Side-chain substitutions in a minibinder against a DUF1311 domain-containing protein

The target is a DUF1311 domain-containing protein, or possibly one domain of it: MKLRFFILGLLICTNTTAAPNTSFEDEYYSLLEKFHIAQAQRDSFIKKNANKNLTSSQRKKLDSIECSYMQSELQYNEFLISRFKEYKTFMKRSGLVVAADKELIQMDIDSLKEEINGPNGKCK

The starting design is a 64-residue minibinder: SLEQELEELIEEKFEEMREVKAAIEAALASDEDNGEEIRELRLEFRGTRAQIREIISELLAINQ

Predicted starting complex, target first:
Amino acid sequence: MKLRFFILGLLICTNTTAAPNTSFEDEYYSLLEKFHIAQAQRDSFIKKNANKNLTSSQRKKLDSIECSYMQSELQYNEFLISRFKEYKTFMKRSGLVVAADKELIQMDIDSLKEEINGPNGKCK
Amino acid sequence: SLEQELEELIEEKFEEMREVKAAIEAALASDEDNGEEIRELRLEFRGTRAQIREIISELLAINQ
């Protein structure tokens, strides 16, 4: 099974196996990119500080980075639910229809909201 | 092939995720005080889902 993608903002006319980008696919990759950027910031901070106790300032910065990471993940997942029919079509076209499970995505959303907004929330 | 291996792994990870989901649902339906178990299962669920997202990203990239 082959997966297909386009780079955002670049339309390349290819044969019929490479579909033009849709507004769904543009938003999908935009949100995924934002999520990956936040993940990279988190991973970089953790790697840089791997062998040290964090100062109060560093802990506050880590909390902010973790918050941004979880919020970007939540935004991505909420997008998938809000346009789930289009997400399922996209995954099916890419041979990944098993990834389009609404209940599992909703459980992930519920868990993220608890981590963001709960008593021990990272975004406070 | 790498693609075939990743497709087999993603199927395995989805099965793991469904099993953890079922365990969470069973713990929620129980009358027992399961708060610690539910928290641990939710962390496992998120971890497995993160692995699935990485596999999906690799499969999408392979088909460029």
């Amino acid at each position: 099974m082959k997966l297909r993608f386009f780079i955002l903002g670049l339309l390349i006319c290819t044969n019929t196996t490479a579909a033009p980008n849709t507004s769904f696919e543009d938003e999908y990759y935009s949100l995924l990119e934002k999520f990956h950027i936040a993940q990279a910031q988190r991973d970089s901070f953790i790697k840089k500080n791997a062998n040290k106790n964090l100062t109060s300032s560093q802990r506050k910065k880590l909390d902010s980075i973790e918050c941004s990471y979880m919020q970007s993940e939540l935004q991505y997942n909420e997008f998938l639910i809000s346009r789930f029919k289009e997400y399922k079509t996209f995954m099916k076209r890419s041979g990944l229809v098993v990834a389009a499970d609404k209940e599992l995505i909703q459980m992930d959303i519920d868990s993220l909201k608890e981590e963001i907004n709960g008593p021990n929330g990272k975004c406070k | 092939s790498l693609e075939q291996e990743l497709e087999e792994l993603i199927e395995e990870k989805f099965e793991e995720m469904r099993e953890v989901k079922a365990a969470i649902e069973a713990a929620l339906a129980s009358d027992e005080d399961n708060g610690e178990e539910i928290r641990e299962l939710r962390l496992e669920f998120r971890g497995t889902r993160a692995q699935i997202r990485e596999i999906i990203s690799e499969l999408l990239a392979i088909n460029q």

The site is largely helical. Target residues L96, V98, A99, L104 and M107 offer nonpolar surface, while E73, D101, E103, D108, E114 and E115 are acidic. The binder meets them with F14, M17, R18, K21 and I24 on helix 1, and R42, F45, R46, R49, R53, I56, L59 and L60 on helix 2.

All structures and effects on binding here are computed estimates, presumably reasonable but not measured. Each trial makes one substitution in the current lead, which at first is the starting design.

Trial 1. L60N replaces a leucine near the end of helix 2 that rests against target L96. Following L60N, the binder is predicted to bind more weakly, and the leucine stays. The variant cannot be placed reliably on the target, so its contacts are unknown. A polar amide is probably a poor partner for this nonpolar surface.

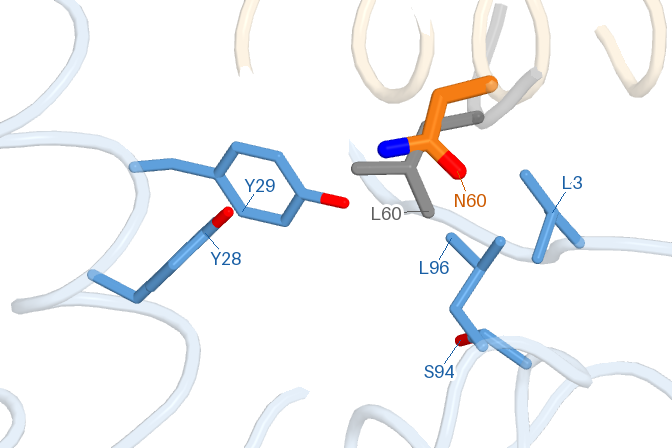
L60N laid onto the earlier design's pose near target Y28, Y29 and L96, with the old side chain gray, the new one orange and target residues blue. Throughout, dashed lines are the polar contacts of just the one model drawn; the text goes by what most predictions agree on, which may be fewer bonds.

Trial 2. F45V shrinks a helix 2 residue lying across target L104, M107 and D108. Introduce F45V and what you get is no real shift in predicted binding, so F45 remains. Valine reaches only target M107, and the binder moves: its F14 and L60 gain contacts while its I24 and R46 lose some. The rearrangement may compensate for the missing ring.

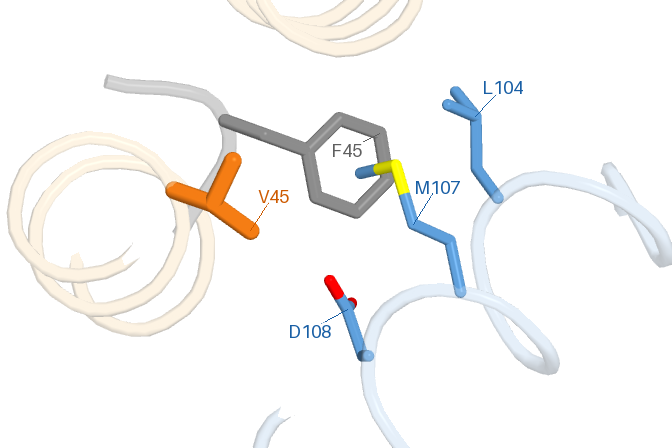
F45V beside target L104, M107 and D108.

Trial 3. R46I, on helix 2, removes an arginine that forms salt bridges with target E73 and E115 and touches L112. If the binder undergoes R46I, its complex is expected to form far more readily, and this variant becomes the current lead. Isoleucine sits against target S111 and L112. Elsewhere, binder F14 and R18 reach target L104 and binder R39 meets target E115, although binder R42 loses its salt bridge and I56 its packing. A compact hydrophobic group probably suits this spot better than a flexible charged one, which is costly to strip of water.

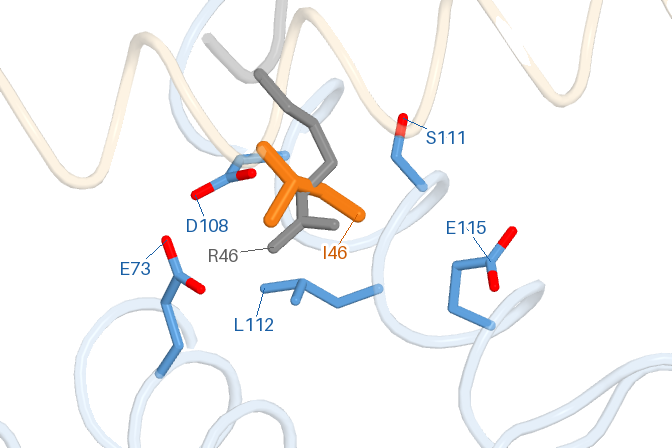
R46I among target E73, S111, L112 and E115.

Trial 4. R39H alters a helix 2 arginine that pairs with target E115 and hydrogen-bonds to the N120 backbone, but also lies near the target's positive K122. Adding R39H should make binding tighter, according to the prediction, and it is carried forward. Histidine hydrogen-bonds to target E115 and leans on N120, while binder I46 and R49 gain packing. Less repulsion from target K122 is one possible reason, since histidine is mostly uncharged.

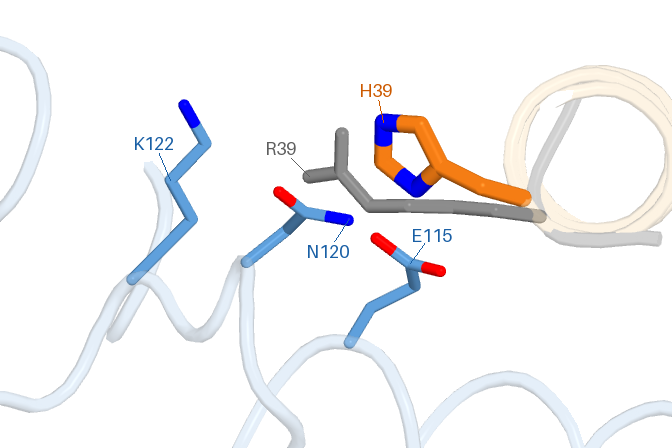
R39H with target E115, N120 and K122.

Trial 5. E54N shortens and neutralizes a helix 2 glutamate that touches target F35 and hydrogen-bonds to H36. Introduced into the current lead, E54N produces no net change in computed binding and is set aside. Asparagine only grazes target F35, H36 and Q39, which suggests that the glutamate's contacts contribute little.

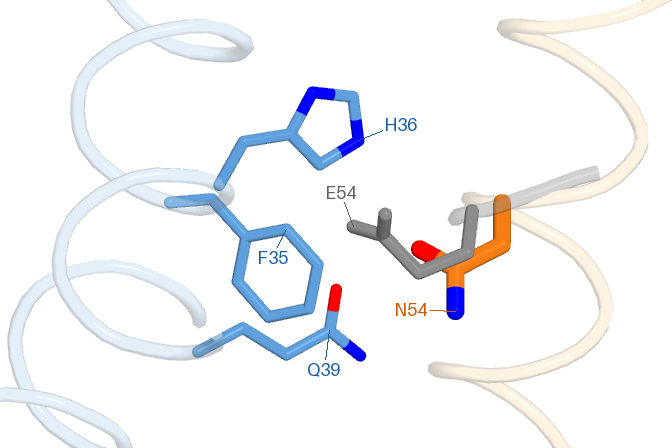
E54N near target F35, H36 and Q39.

Trial 6. R49M replaces a helix 2 arginine that forms a salt bridge with target D108, hydrogen-bonds to N77 and touches I105. Following R49M, the binder is predicted to bind about as strongly as before, so R49 is retained. Methionine still lies against target D108. Binder R18 gains a salt bridge to target D101 and binder I56 reaches target A99, perhaps offsetting the lost polar bonds.

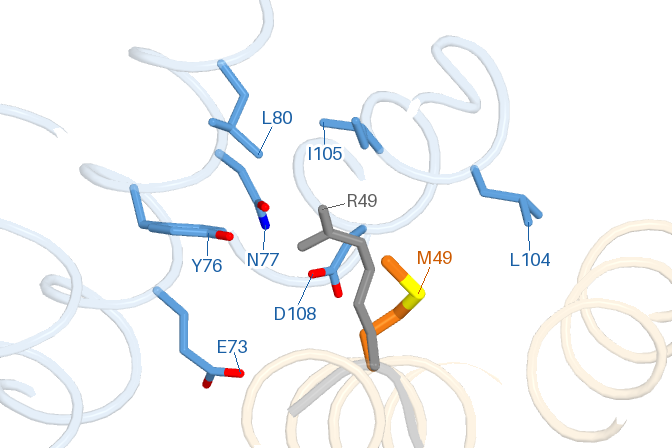
R49M with target N77, I105 and D108.

Trial 7. R42M takes the charge from a helix 2 residue running alongside target S111 and E114. Introduce R42M and what you get is a steep decline in predicted binding, so the current lead stands. No dependable arrangement of the complex emerges, leaving no contacts to explain the loss. Positive charge near target E114 may matter even without a direct salt bridge.

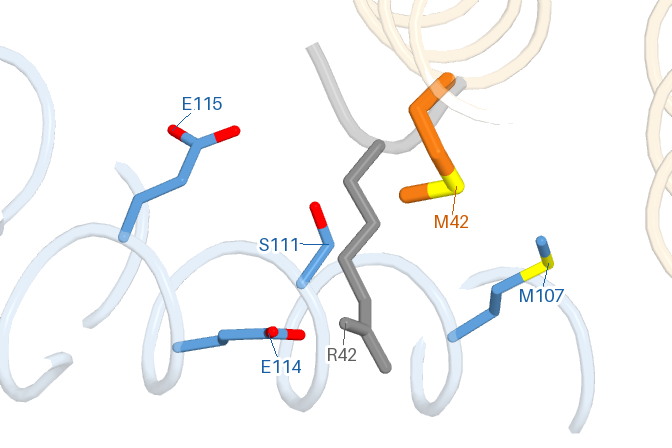
R42M near target S111, E114 and E115.

Trial 8. L60Y puts an aromatic ring on helix 2, where leucine now nestles among target Y28, Y29, F90, M91 and L96. If the binder undergoes L60Y, its complex is expected to form far less readily, and the substitution is dropped. Tyrosine lies against target Y29, L32 and E33 instead. The binder shifts, its F14 leaving target L104 and its H39 leaving target E115 and N120. The ring seems too large for the leucine's niche, and the effect appears to travel along the helix.

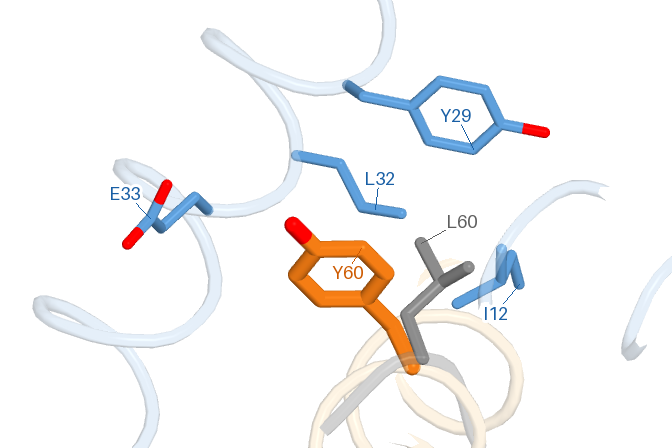
L60Y near target Y29, L32 and E33, with the old binder laid onto the new pose.

Trial 9. K21L exchanges a helix 1 lysine whose tip pairs with target E103 and whose stem lies over L104 and M107. Adding K21L should make binding much weaker, by the computed estimate, so K21 stays. The variant's position on the target is uncertain. Leucine offers hydrocarbon but no charge, making loss of the salt bridge a plausible cause.

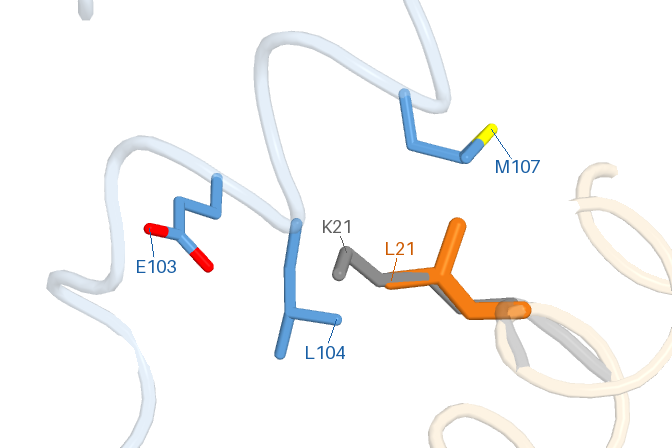
K21L laid onto the earlier design's pose, beside target E103, L104 and M107.

Trial 10. K21M gives the same position an unbranched side chain, closer in shape to the lysine that spans target E103, L104 and M107. Introduced into the current lead, K21M produces a large loss in predicted binding and is not kept. Methionine holds on to target L104 and M107 but not E103, and binder R49 loses target N77 and I105. Both neutral replacements fare poorly, which points to the lysine's charge as the important feature.

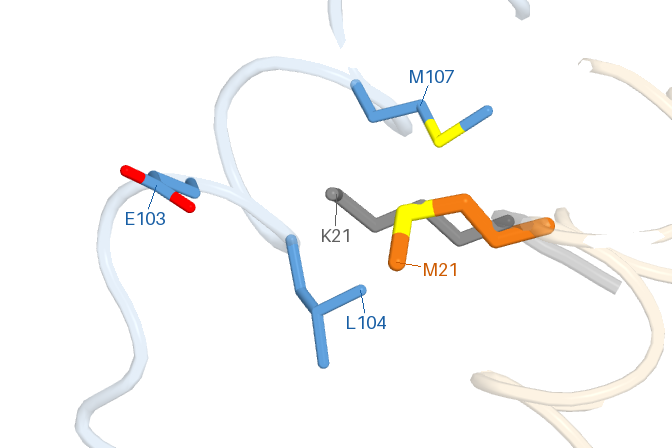
K21M with target E103, L104 and M107.

Trial 11. F14V removes a helix 1 ring that covers target V98, A99 and L104. Following F14V, the modelled binder binds about as strongly as before, and F14 remains. Valine touches only target V98, and binder H39 and L60 each lose some packing. Binder R18 gains a salt bridge to target D101, which may compensate, or the ring may simply add little.

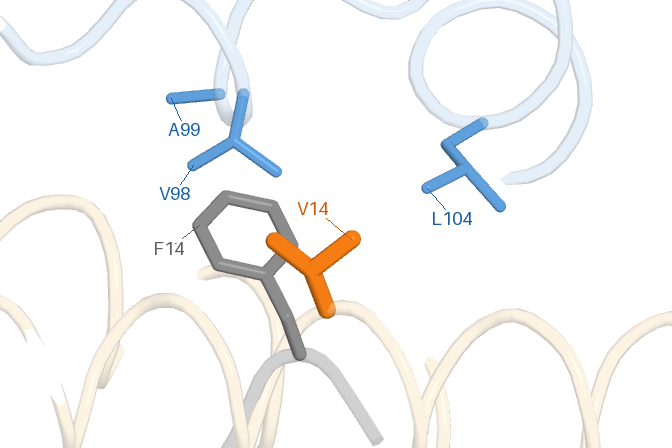
F14V beside target V98, A99 and L104.

Trial 12. M17A trims a helix 1 methionine that touches target L104. Introduce M17A and what you get is an improvement in predicted binding, making this variant the current lead. Alanine still touches target L104. Binder R49 trades target N77 and I105 for L104, and binder I56 reaches target A99. A methyl group appears sufficient here, and removing bulk may let neighboring side chains settle more comfortably.

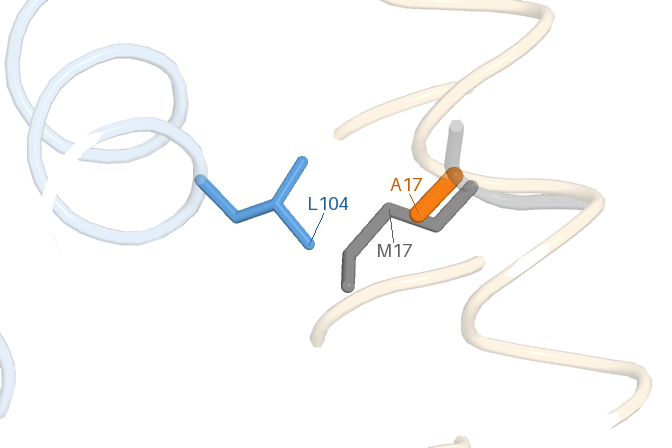
M17A next to target L104.

Trial 13. R18A cuts back a helix 1 arginine that now pairs with target D101 and rests on L104. If the binder undergoes R18A, its complex is expected to form about as readily, so the current lead is unchanged. Alanine merely brushes target L104. The salt bridge seems dispensable, as ion pairs can be when water competes for both partners.

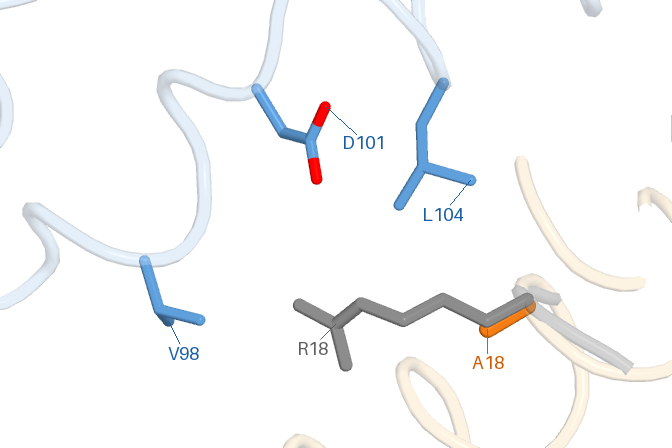
R18A with target V98, D101 and L104.

Trial 14. R18W places a broad ring where the same arginine meets target D101 and L104. Adding R18W should leave predicted binding much the same, and R18 stays. Tryptophan spreads over target D101, E103 and L104. Since small, large and charged side chains fare alike, this position probably has little influence.

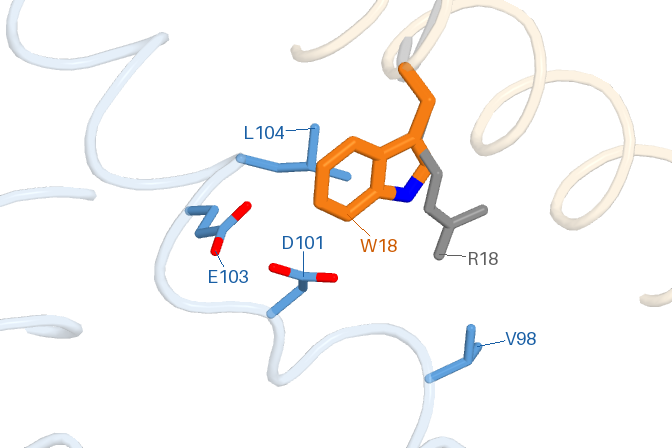
R18W with target D101, E103 and L104.

Trial 15. E54D shortens the helix 2 glutamate, now resting against target Q39, while preserving its charge. Introduced into the current lead, E54D produces no net change in modelled binding and is left out. Aspartate hydrogen-bonds to target H36 and Q39, and binder E25 reaches target M107. The new hydrogen bonds may only replace ones otherwise made with water.

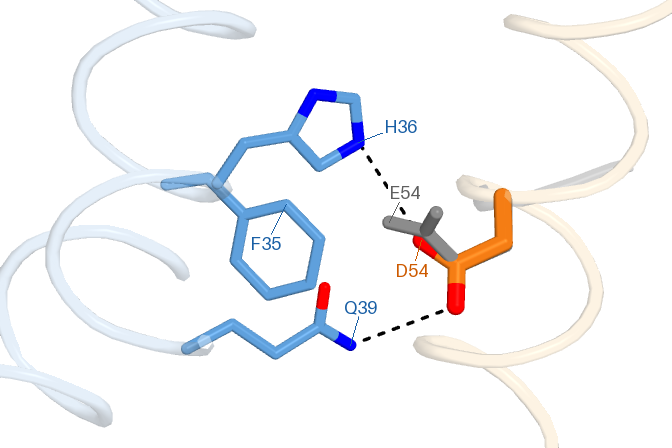
E54D near target F35, H36 and Q39.

Trial 16. H39R restores the original helix 2 arginine in place of the histidine that hydrogen-bonds to target E115 and touches N120. Following H39R, the binder is predicted to bind about as strongly as before, so H39 is retained. Arginine touches both residues and forms a salt bridge with target E115, which binder I46 no longer reaches. This tempers trial 4: histidine's advantage may be modest, or may depend on binder position 17, which has since changed.

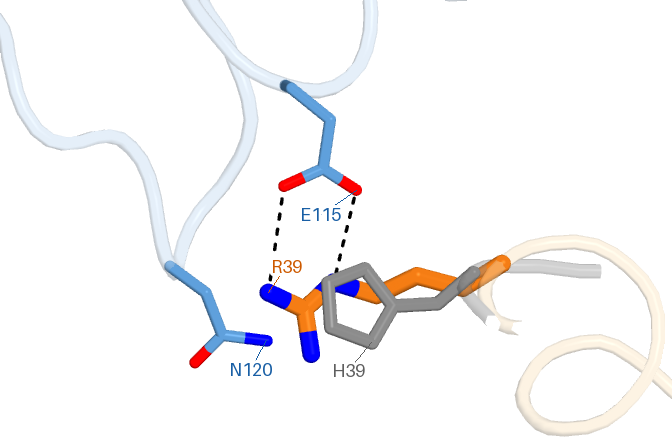
H39R beside target E115 and N120.

Trial 17. N63G removes a side chain at the end of helix 2 that only skims target S94. Introduce N63G and what you get is no appreciable shift in computed binding, so N63 remains. Glycine makes no lasting contact with the target, consistent with a position outside the working interface.

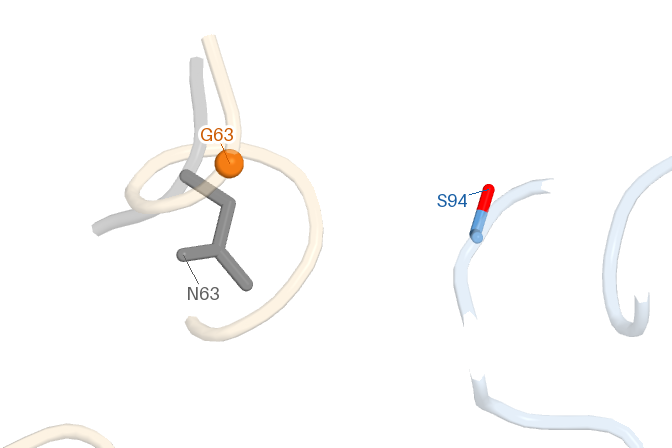
N63G near target S94.

Trial 18. L60I moves the branch point of the helix 2 leucine seated among target Y28, Y29, F90, M91 and L96. If the binder undergoes L60I, its complex is predicted to form about as readily, and L60 stays. Isoleucine contacts only target F90, and binder K21 slips off target L104, so contacts alone do not explain the tolerance. Unlike asparagine or tyrosine, isoleucine preserves both size and nonpolar character, which may be what counts.

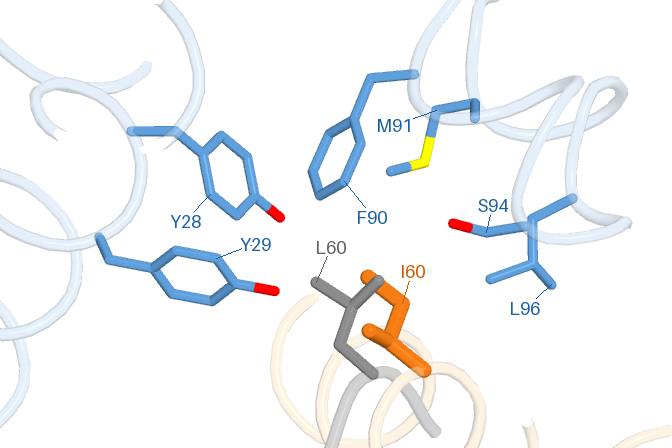
L60I among target Y28, Y29, F90, M91 and L96.

Trial 19. F14L puts an aliphatic side chain in place of the helix 1 ring over target V98, A99 and L104. Adding F14L should make predicted binding essentially no different, and it is not adopted. Leucine retains target V98 and A99. Together with F14V, this suggests that a smaller hydrophobic residue is enough.

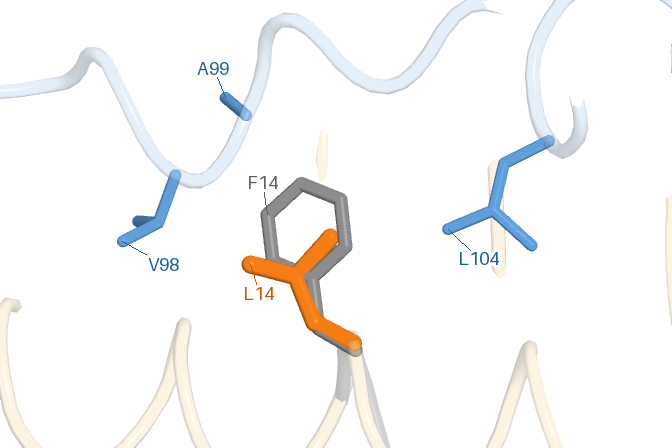
F14L beside target V98, A99 and L104.

The best design of the series carries R46I+R39H+M17A, has a confidently modelled interface and is predicted to bind far better than the start: SLEQELEELIEEKFEEAREVKAAIEAALASDEDNGEEIHELRLEFIGTRAQIREIISELLAINQ

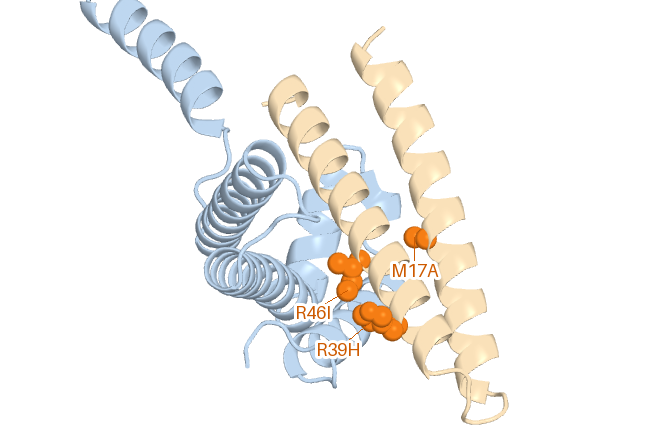
The whole final complex, with the target pale blue, the binder pale orange and the side chains changed by R46I+R39H+M17A as orange spheres.

The predictions favor a binder that combines well-sized nonpolar side chains with selectively placed positive charges. The largest gain comes from isoleucine at binder position 46, against target S111 and L112, even though it replaces an arginine with salt bridges. Alanine is favored over methionine at position 17, facing target L104. Position 60 calls for leucine or isoleucine at the hydrophobic patch around target F90. The charges that appear to matter most are binder K21, paired with target E103, and binder R42, beside target E114. At position 39, histidine or arginine can partner target E115, with an uncertain edge for histidine.

Binder positions 14, 18, 45, 49, 54 and 63 tolerate the substitutions tried without a predicted gain, so an extra contact or a salt bridge is not in itself a sign of a better design. Binder I24, L43, R53, I56 and L59 also meet the target, with R53 bridging target E73 and D108, but their preferences are untested. What the predictions advise against is an uncharged hydrophobic residue at binder position 21 or 42, and a small polar or bulky aromatic one at position 60.